# Antibody Fv designs against a Streptomyces phosphopantetheine-binding protein

Target, a phosphopantetheine-binding protein from Streptomyces (possibly one domain of it): MSPEAQQDAEHPGGADRPPYVAPRTPAEQQVADVWSALLNVERVGAHDDFFGLSGTSLLLLRLSARLEAASGSPVDLAKLFEATTVEAQALLIGRQQPEPDGPKLVRRSRPGAESQ

Starting Fv, numbered sequentially along each chain: VH: DVQLQESGPSLVKPSQTLSLTCSVTGDSITSGRWSWIRKFPGNRLEYMGYVGPYGFTAYNPSLKSRISITRDTSKNQYYLDLNSVTTEDTATYYCANILRGYWGQGTLVTVSA VL: DIVLTQSPATLSVTPGNSVSLSCRASQSVYIFLHWYQQKSHESPRLLIKYATTLHSGIPSRFSGSGSGTDFTLSINSVETEDFGMYFCQQIFSQSMTFGGGTKLEIK

The predicted pose of the binder on its target:
Amino acid sequence: MSPEAQQDAEHPGGADRPPYVAPRTPAEQQVADVWSALLNVERVGAHDDFFGLSGTSLLLLRLSARLEAASGSPVDLAKLFEATTVEAQALLIGRQQPEPDGPKLVRRSRPGAESQ
Amino acid sequence: DVQLQESGPSLVKPSQTLSLTCSVTGDSITSGRWSWIRKFPGNRLEYMGYVGPYGFTAYNPSLKSRISITRDTSKNQYYLDLNSVTTEDTATYYCANILRGYWGQGTLVTVSA
Amino acid sequence: DIVLTQSPATLSVTPGNSVSLSCRASQSVYIFLHWYQQKSHESPRLLIKYATTLHSGIPSRFSGSGSGTDFTLSINSVETEDFGMYFCQQIFSQSMTFGGGTKLEIK
Repeated sequence: MSPEAQQDAEHPGGADRPPYVAPRTPAEQQVADVWSALLNVERVGAHDDFFGLSGTSLLLLRLSARLEAASGSPVDLAKLFEATTVEAQALLIGRQQPEPDGPKLVRRSRPGAESQ
Repeated sequence: DVQLQESGPSLVKPSQTLSLTCSVTGDSITSGRWSWIRKFPGNRLEYMGYVGPYGFTAYNPSLKSRISITRDTSKNQYYLDLNSVTTEDTATYYCANILRGYWGQGTLVTVSA
Repeated sequence: DIVLTQSPATLSVTPGNSVSLSCRASQSVYIFLHWYQQKSHESPRLLIKYATTLHSGIPSRFSGSGSGTDFTLSINSVETEDFGMYFCQQIFSQSMTFGGGTKLEIK
């Protein structure tokens, strides 16, 4: 089944969904999986917008709780509200944990994970 | 320092399209929500809409049939087009990133025959 | 659409006194409410975000409280530079509605 064609049909009024980019890091995949469950969307891309997939501020509260449970650390709701893409939320979750020894660039080996 | 500056015509005739540019310096428009807000005579503020990462847009439902917000990331600019204006669209127009607290100085646009 | 009702419409105060400004939402917006100050011929200035969080660079005499439908902006020991318009804005729904404003003026 082609999820791209179904997403266009299942996203009324939102004509500007970005081209699909598969989650590129474990953090992006984790965020995408939580979005898929909360929003009932089968294929969530790294550049998708939470509100563009019919997310609401109320669902964002549920999202923060699930991300806290999965990561074991508090998630700043105000920052999560500002980080509206899978990519941005994945970066936010990674930044809330202590940095390990070593260069940061090693942790961003895939394209798009290097956003700054 | 982040600066936002509105530019465009100060006078537009009824039935025409009002077109404004916001030039952003000191921050990239590739992330965050970049909005248009207007203030009518009598101190009433109206949120118009935003353009977000990767070009997603969200508009105030009251304007949805007339508004378009677009961007050019190579120029670090975003734009407002408001179609079919009437004298009731006379207002001071602001570009803003409301979540980060950035506002332009505002530009008065008068719609008059 | 979510309507925000600000009261009072005008508040006269002697500098040095403290004041509270009310914003009431027609339905719950949870914590998704911002407060702004706007002086004549200036752009809005973000004061409080998410009901209670003081924005960077804003004096500590400003504070916000409330959640759900009832919100308060408090100014302890009003200073002369504080006179002007104050607006609340909900950022819960896509309309991101502003309140009608409260004018704070010298008594």

All structures and outcomes here are computed predictions, with no experimental check.

## CDR1 of both chains and neighbouring loops

The first design changes the binder by heavy R100K + light I31W, and what follows for predicted binding is a large impairment. In the parent, heavy Arg100 forms a salt bridge with target Glu82 and light Ile31 rests against target Leu77. Lysine keeps the charge and tryptophan adds bulk, but the design has no reliable placement, so neither can be singled out.

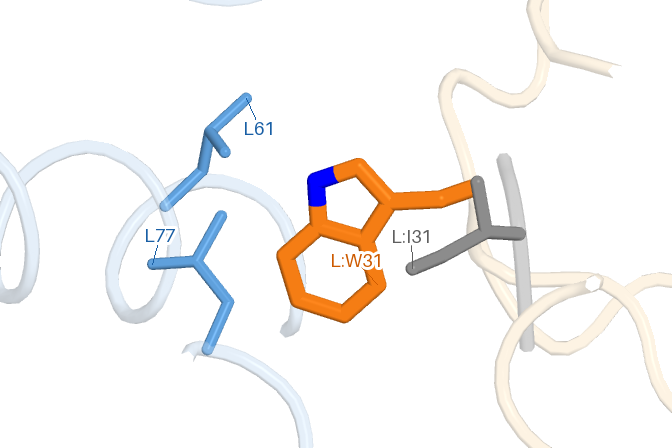
Light I31W near target Leu61 and Leu77, with the old side chain gray, the new one orange and the target blue. In every panel, a dashed line is a polar contact in that particular model; the discussion ignores those that don't recur across predictions.

On this prediction, heavy R33H would make binding much weaker. Heavy Arg33 lies against target Phe51 and Phe81, and with histidine the binding mode becomes uncertain. Arginine's long, flat-ended side chain suits aromatic rings, and histidine may lack the reach in this pose.

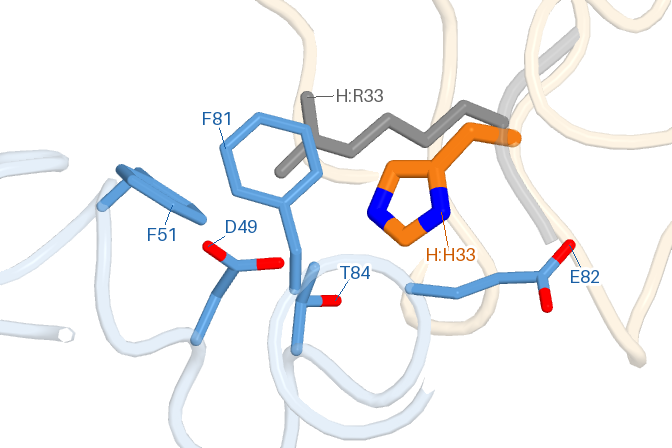
Heavy R33H laid onto the parent's pose, near target Phe51 and Phe81.

With heavy R33A + light Y50N, the binder is predicted to bind about as tightly as the parent, which is retained. Heavy Ala33 makes no lasting contact, while light Asn50 meets target Phe81 where the tyrosine met Ala78. The pose shifts, moving heavy Tyr54 from target His47 to Gly13 and Arg17, which may offset the missing arginine.

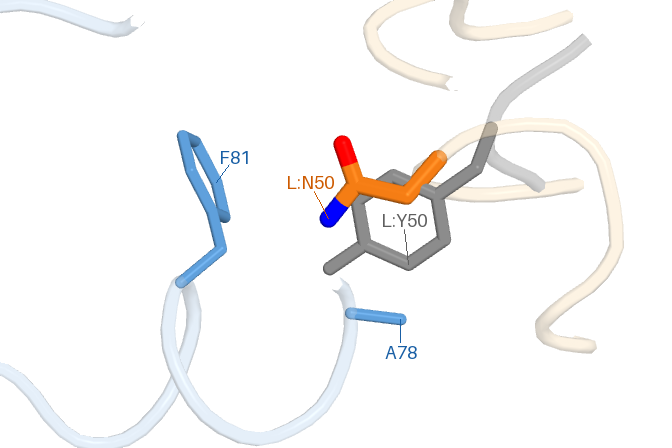
Light Y50N with target Ala78 and Phe81.

## The tip of heavy CDR2

Heavy Y54H leaves the modelled hold on the target tighter, and this design becomes the parent. Like tyrosine, the smaller histidine hydrogen-bonds to target Glu87. It also touches Pro18, but loses Thr85 and the hydrogen bond to His47. Light Tyr50 gains target Phe81 and a hydrogen bond to Glu82, while heavy Arg100 loses its salt bridge and light Phe32 leaves target Ser57. The benefit may lie in this wider rearrangement.

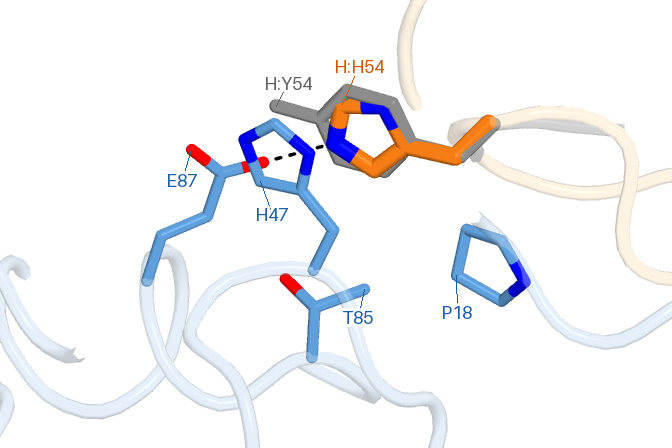
Heavy Y54H among target Pro18, His47, Thr85 and Glu87.

Predicted binding strength for heavy H54Y + L99N is higher than for the parent, and both replacements carry forward. In a shifted pose, the restored tyrosine nestles among target Gly13, Asp16, Arg17, Pro18, Gly52 and Leu53 and hydrogen-bonds to the Asp49 backbone. Heavy Asn99 keeps leucine's contact with target Phe81 but leaves Glu82. Only L99N separates this design from the start, so it probably enables the new fit.

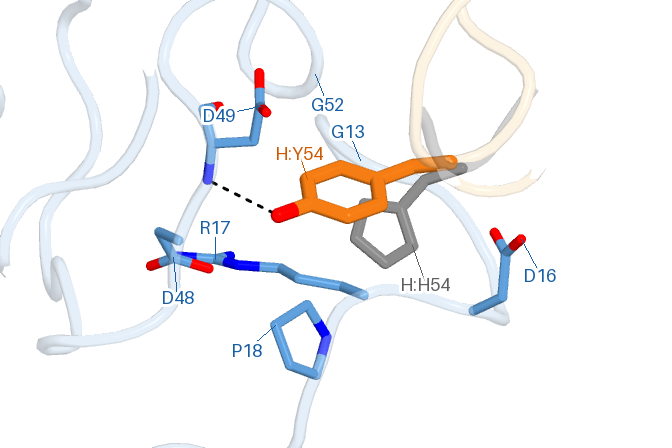
Heavy H54Y near target Asp16, Arg17, Pro18, Asp49 and Gly52, with the old binder laid onto the new pose.

## Around target Phe81

The next design introduces heavy R33I, and the computed result is a severe impairment of binding. Isoleucine still touches target Phe51 but not Phe81. A short, branched hydrophobe apparently cannot span both rings as arginine does.

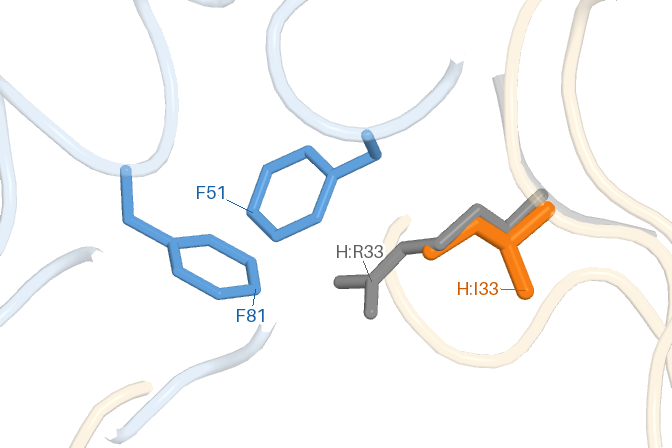
Heavy R33I with target Phe51 and Phe81.

Light F32Y + K49R would, by prediction, make binding far weaker. Light Arg49, in the framework, preserves lysine's salt bridge to target Glu82. Light Tyr32 keeps target Phe81 but loses Ser57 and Leu77. The added hydroxyl may sit poorly in this largely nonpolar patch, though the two replacements are not separated.

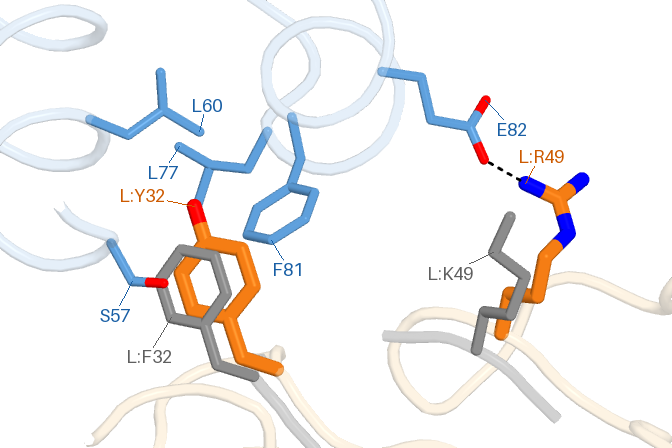
Light F32Y + K49R with target Ser57, Leu77, Phe81 and Glu82.

## The flank of heavy CDR2 and the light-chain face

With heavy F56V + A58I, the binder appears in the model to bind more tightly, making this the new parent. Heavy Phe56 lay against target Ser54, whereas valine only grazes Phe51, Gly52 and Ser54. Heavy position 58 has no steady contact before or after. These contacts do not explain the gain, and neither replacement can take sole credit.

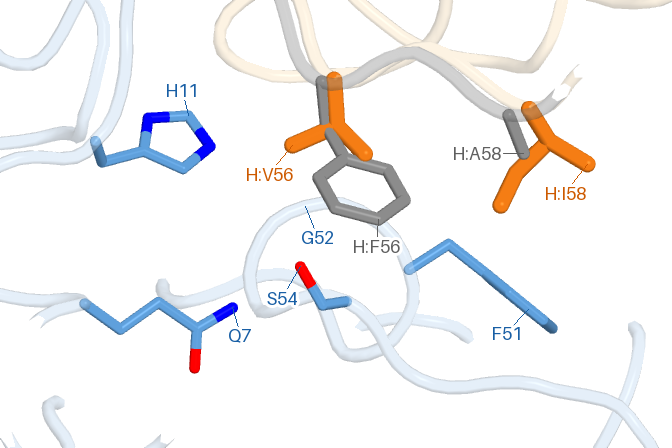
Heavy F56V + A58I near target Phe51, Gly52 and Ser54.

Heavy V56F + light I31F leaves the predicted hold much looser. Each phenylalanine touches what its predecessor did: target Leu77 and Ala78 for light 31, and, faintly, Phe51, Gly52 and Ser54 for heavy 56. Elsewhere, heavy Tyr54 loses its packing with target Asp49, light Tyr50 its hydrogen bond to Glu82, and light Phe92 its contact with Ser57. The extra bulk may unsettle neighbouring loops.

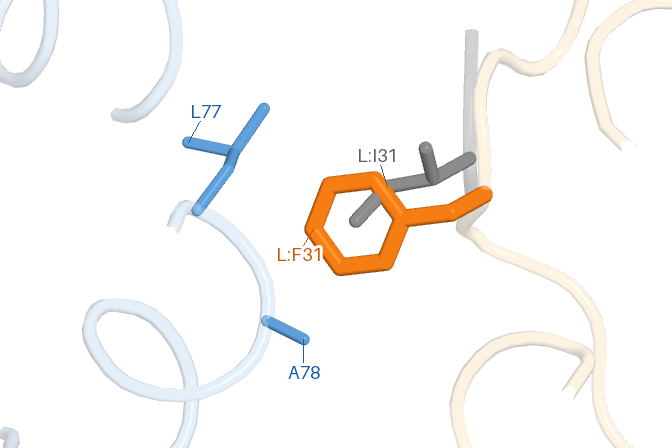
Light I31F with target Leu77 and Ala78.

Computed binding strength for light F32T + Y50R is far below the parent's. Light Phe32 spans target Ser57, Leu60, Leu77 and Phe81, but threonine reaches only Phe81. Light Arg50 forms a salt bridge with target Glu82 and gives up Ala78. Heavy Arg33 and light Ile91 also lose target Phe81, suggesting that a charge pair cannot make up for the lost packing.

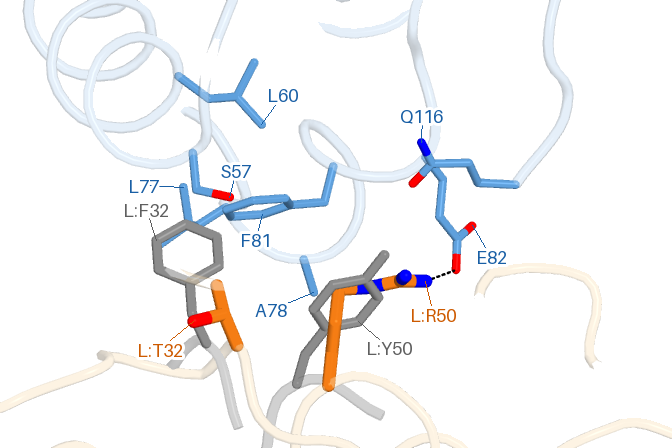
Light F32T + Y50R with target Ser57, Leu60, Leu77, Ala78, Phe81 and Glu82.

When the binder takes heavy G55H + light F32I, the expected effect on binding is an impairment. Heavy His55 adds a hydrogen bond to target Asp16, where glycine had no steady contact. Light Ile32, however, retains only target Phe81, which heavy Arg33 and light Ile91 again lose. This repeated pattern suggests that the ring at light 32 supports the surrounding contacts.

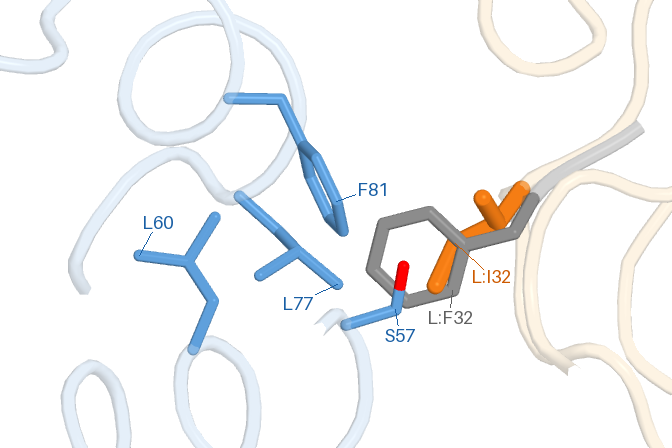
Light F32I with target Ser57, Leu60, Leu77 and Phe81.

## Heavy CDR2 and the CDR1 loops

On this prediction, heavy P53V would weaken binding. Valine touches target Asp49 and Gly52 just as proline does, but neighbouring heavy Tyr54 loses target Leu53. Proline's rigid backbone may help position the tyrosine.

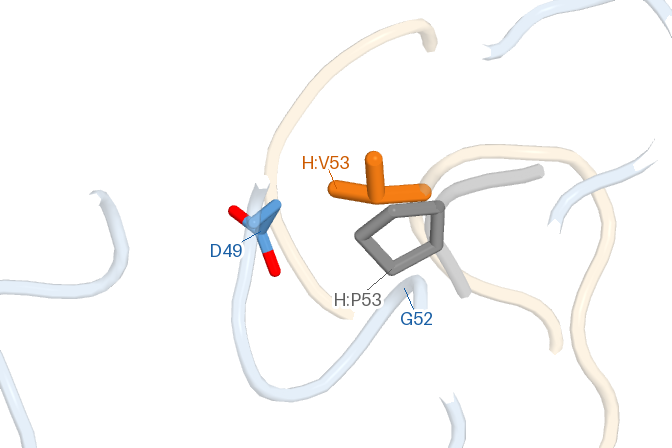
Heavy P53V with target Asp49 and Gly52.

With heavy R33P, the modelled binder holds the target far less tightly. Arginine's contacts with target Phe51 and Phe81 disappear and nothing replaces them. Proline is probably too short, and may also distort the loop.

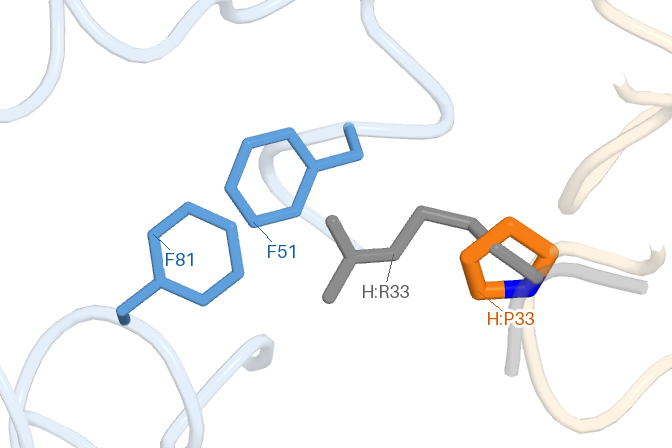
Heavy R33P near target Phe51 and Phe81.

Heavy R33S + light Y30E leaves the computed hold much looser. Serine removes the long side chain against target Phe51 and Phe81, while glutamate puts a charge where light Tyr30 met target Leu61. Either could be costly, but the predicted complex is too uncertain to tell.

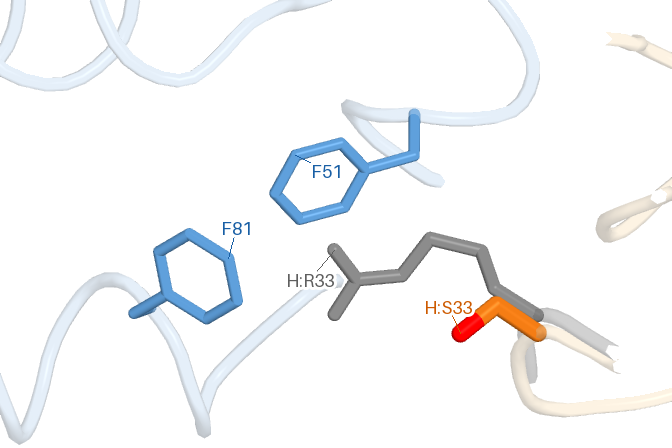
Heavy R33S laid onto the parent's pose, near target Phe51 and Phe81.

## Contacts from target Asp49 to Glu82

Predicted binding strength for light Y50F is about level with the parent, so tyrosine stays. Phenylalanine keeps the contacts with target Ala78, Phe81 and Glu82 and loses only the hydrogen bond to Glu82. The hydroxyl therefore seems to add little.

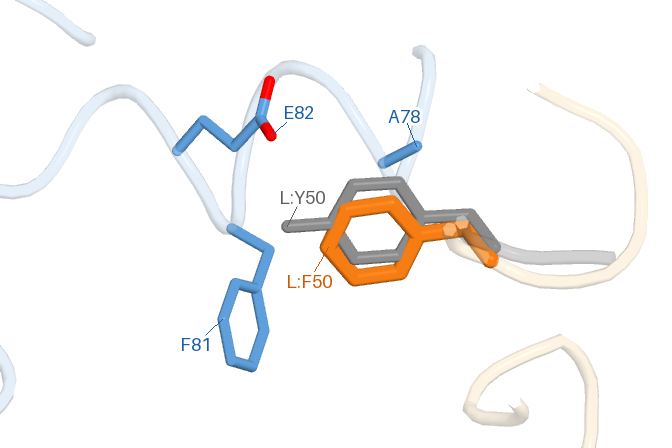
Light Y50F with target Ala78, Phe81 and Glu82.

Changing the binder by heavy V56Y brings a predicted impairment. Tyrosine settles against target Asp49 and Gly52, where valine had only glancing contacts nearby. Yet heavy Pro53 loses target Gly52, heavy Tyr54 loses Leu53, and light Ile31 loses Ala78. The large ring seems to compete with its neighbours for the same surface.

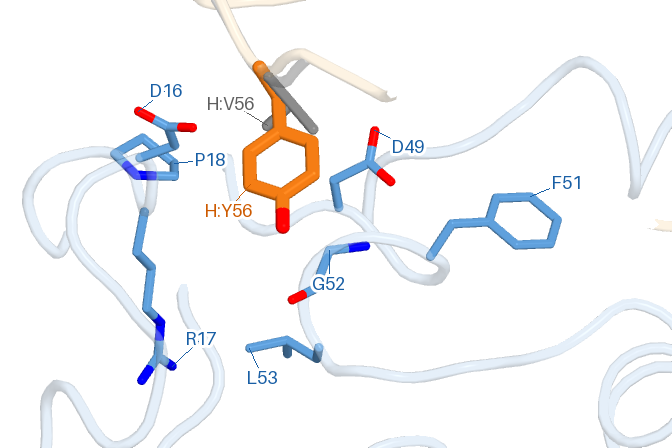
Heavy V56Y near target Asp49, Phe51, Gly52 and Leu53, with the old binder laid onto the new pose.

Light F32H + Y50I would make modelled binding much weaker. Light His32 hydrogen-bonds to the target Ser57 backbone and reaches Leu61, but abandons Leu60 and Leu77. Light Ile50 keeps target Ala78 and Phe81 but loses Glu82, and heavy Arg33 slips off Phe81. A polar ring may be a poor match for the leucines, although the blame could be shared.

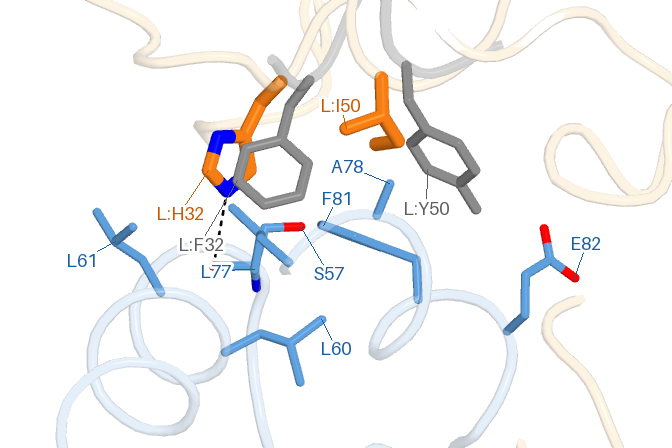
Light F32H + Y50I with target Ser57, Leu60, Leu61, Leu77, Phe81 and Glu82.

With light I91K + F92I, the binder is expected to bind far less tightly. Light Lys91 keeps the backbone hydrogen bond to target Ser57 but loses Phe81. Light Ile92 still touches target Ser57 and Leu58, while light Ile31 loses Ala78. A charge beside the nonpolar patch is a plausible cause, though the smaller residue at 92 may contribute.

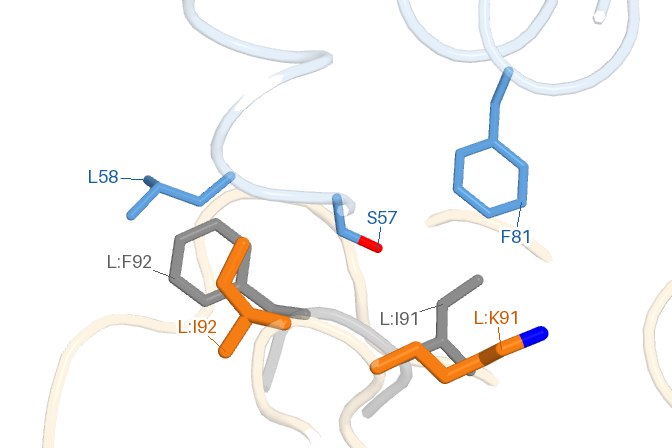
Light I91K + F92I with target Ser57, Leu58 and Phe81.

## The whole interface

The best design carries heavy F56V + A58I + L99N. It is predicted to bind far better than the start, with a confidently modelled interface.

Final Fv: VH: DVQLQESGPSLVKPSQTLSLTCSVTGDSITSGRWSWIRKFPGNRLEYMGYVGPYGVTIYNPSLKSRISITRDTSKNQYYLDLNSVTTEDTATYYCANINRGYWGQGTLVTVSA VL: DIVLTQSPATLSVTPGNSVSLSCRASQSVYIFLHWYQQKSHESPRLLIKYATTLHSGIPSRFSGSGSGTDFTLSINSVETEDFGMYFCQQIFSQSMTFGGGTKLEIK

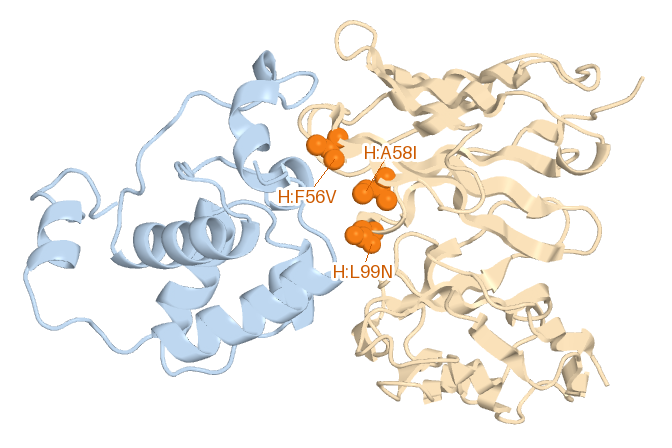
The final complex, with the target pale blue, the binder pale orange and side chains that differ from the start as orange spheres.

The predictions favor a binder that surrounds target Phe81 and covers the nearby helical leucines. Heavy 33 suits arginine, which spans target Phe51 and Phe81. Its loss is tolerated only as alanine alongside light Y50N, in a shifted pose. Light 32 suits phenylalanine: every alternative, each tried with a second replacement, loses target Leu77. Light Tyr30, Ile31, Ile91 and Phe92 complete this nonpolar cover, and light 50 accepts tyrosine or phenylalanine.

At the target's loops, the predictions favor heavy Pro53 and Tyr54 against Asp49 and Gly52, in the pose that comes with heavy Asn99. A small residue is preferred at heavy 56, here valine paired with Ile58. Light Lys49 and heavy Arg71 supply salt bridges to target Glu82 and Asp16.

The predictions argue against shortening heavy 33, adding bulk at heavy 56 or light 31, placing charges against the nonpolar patch, and trading packing around target Phe81 for a new polar bond.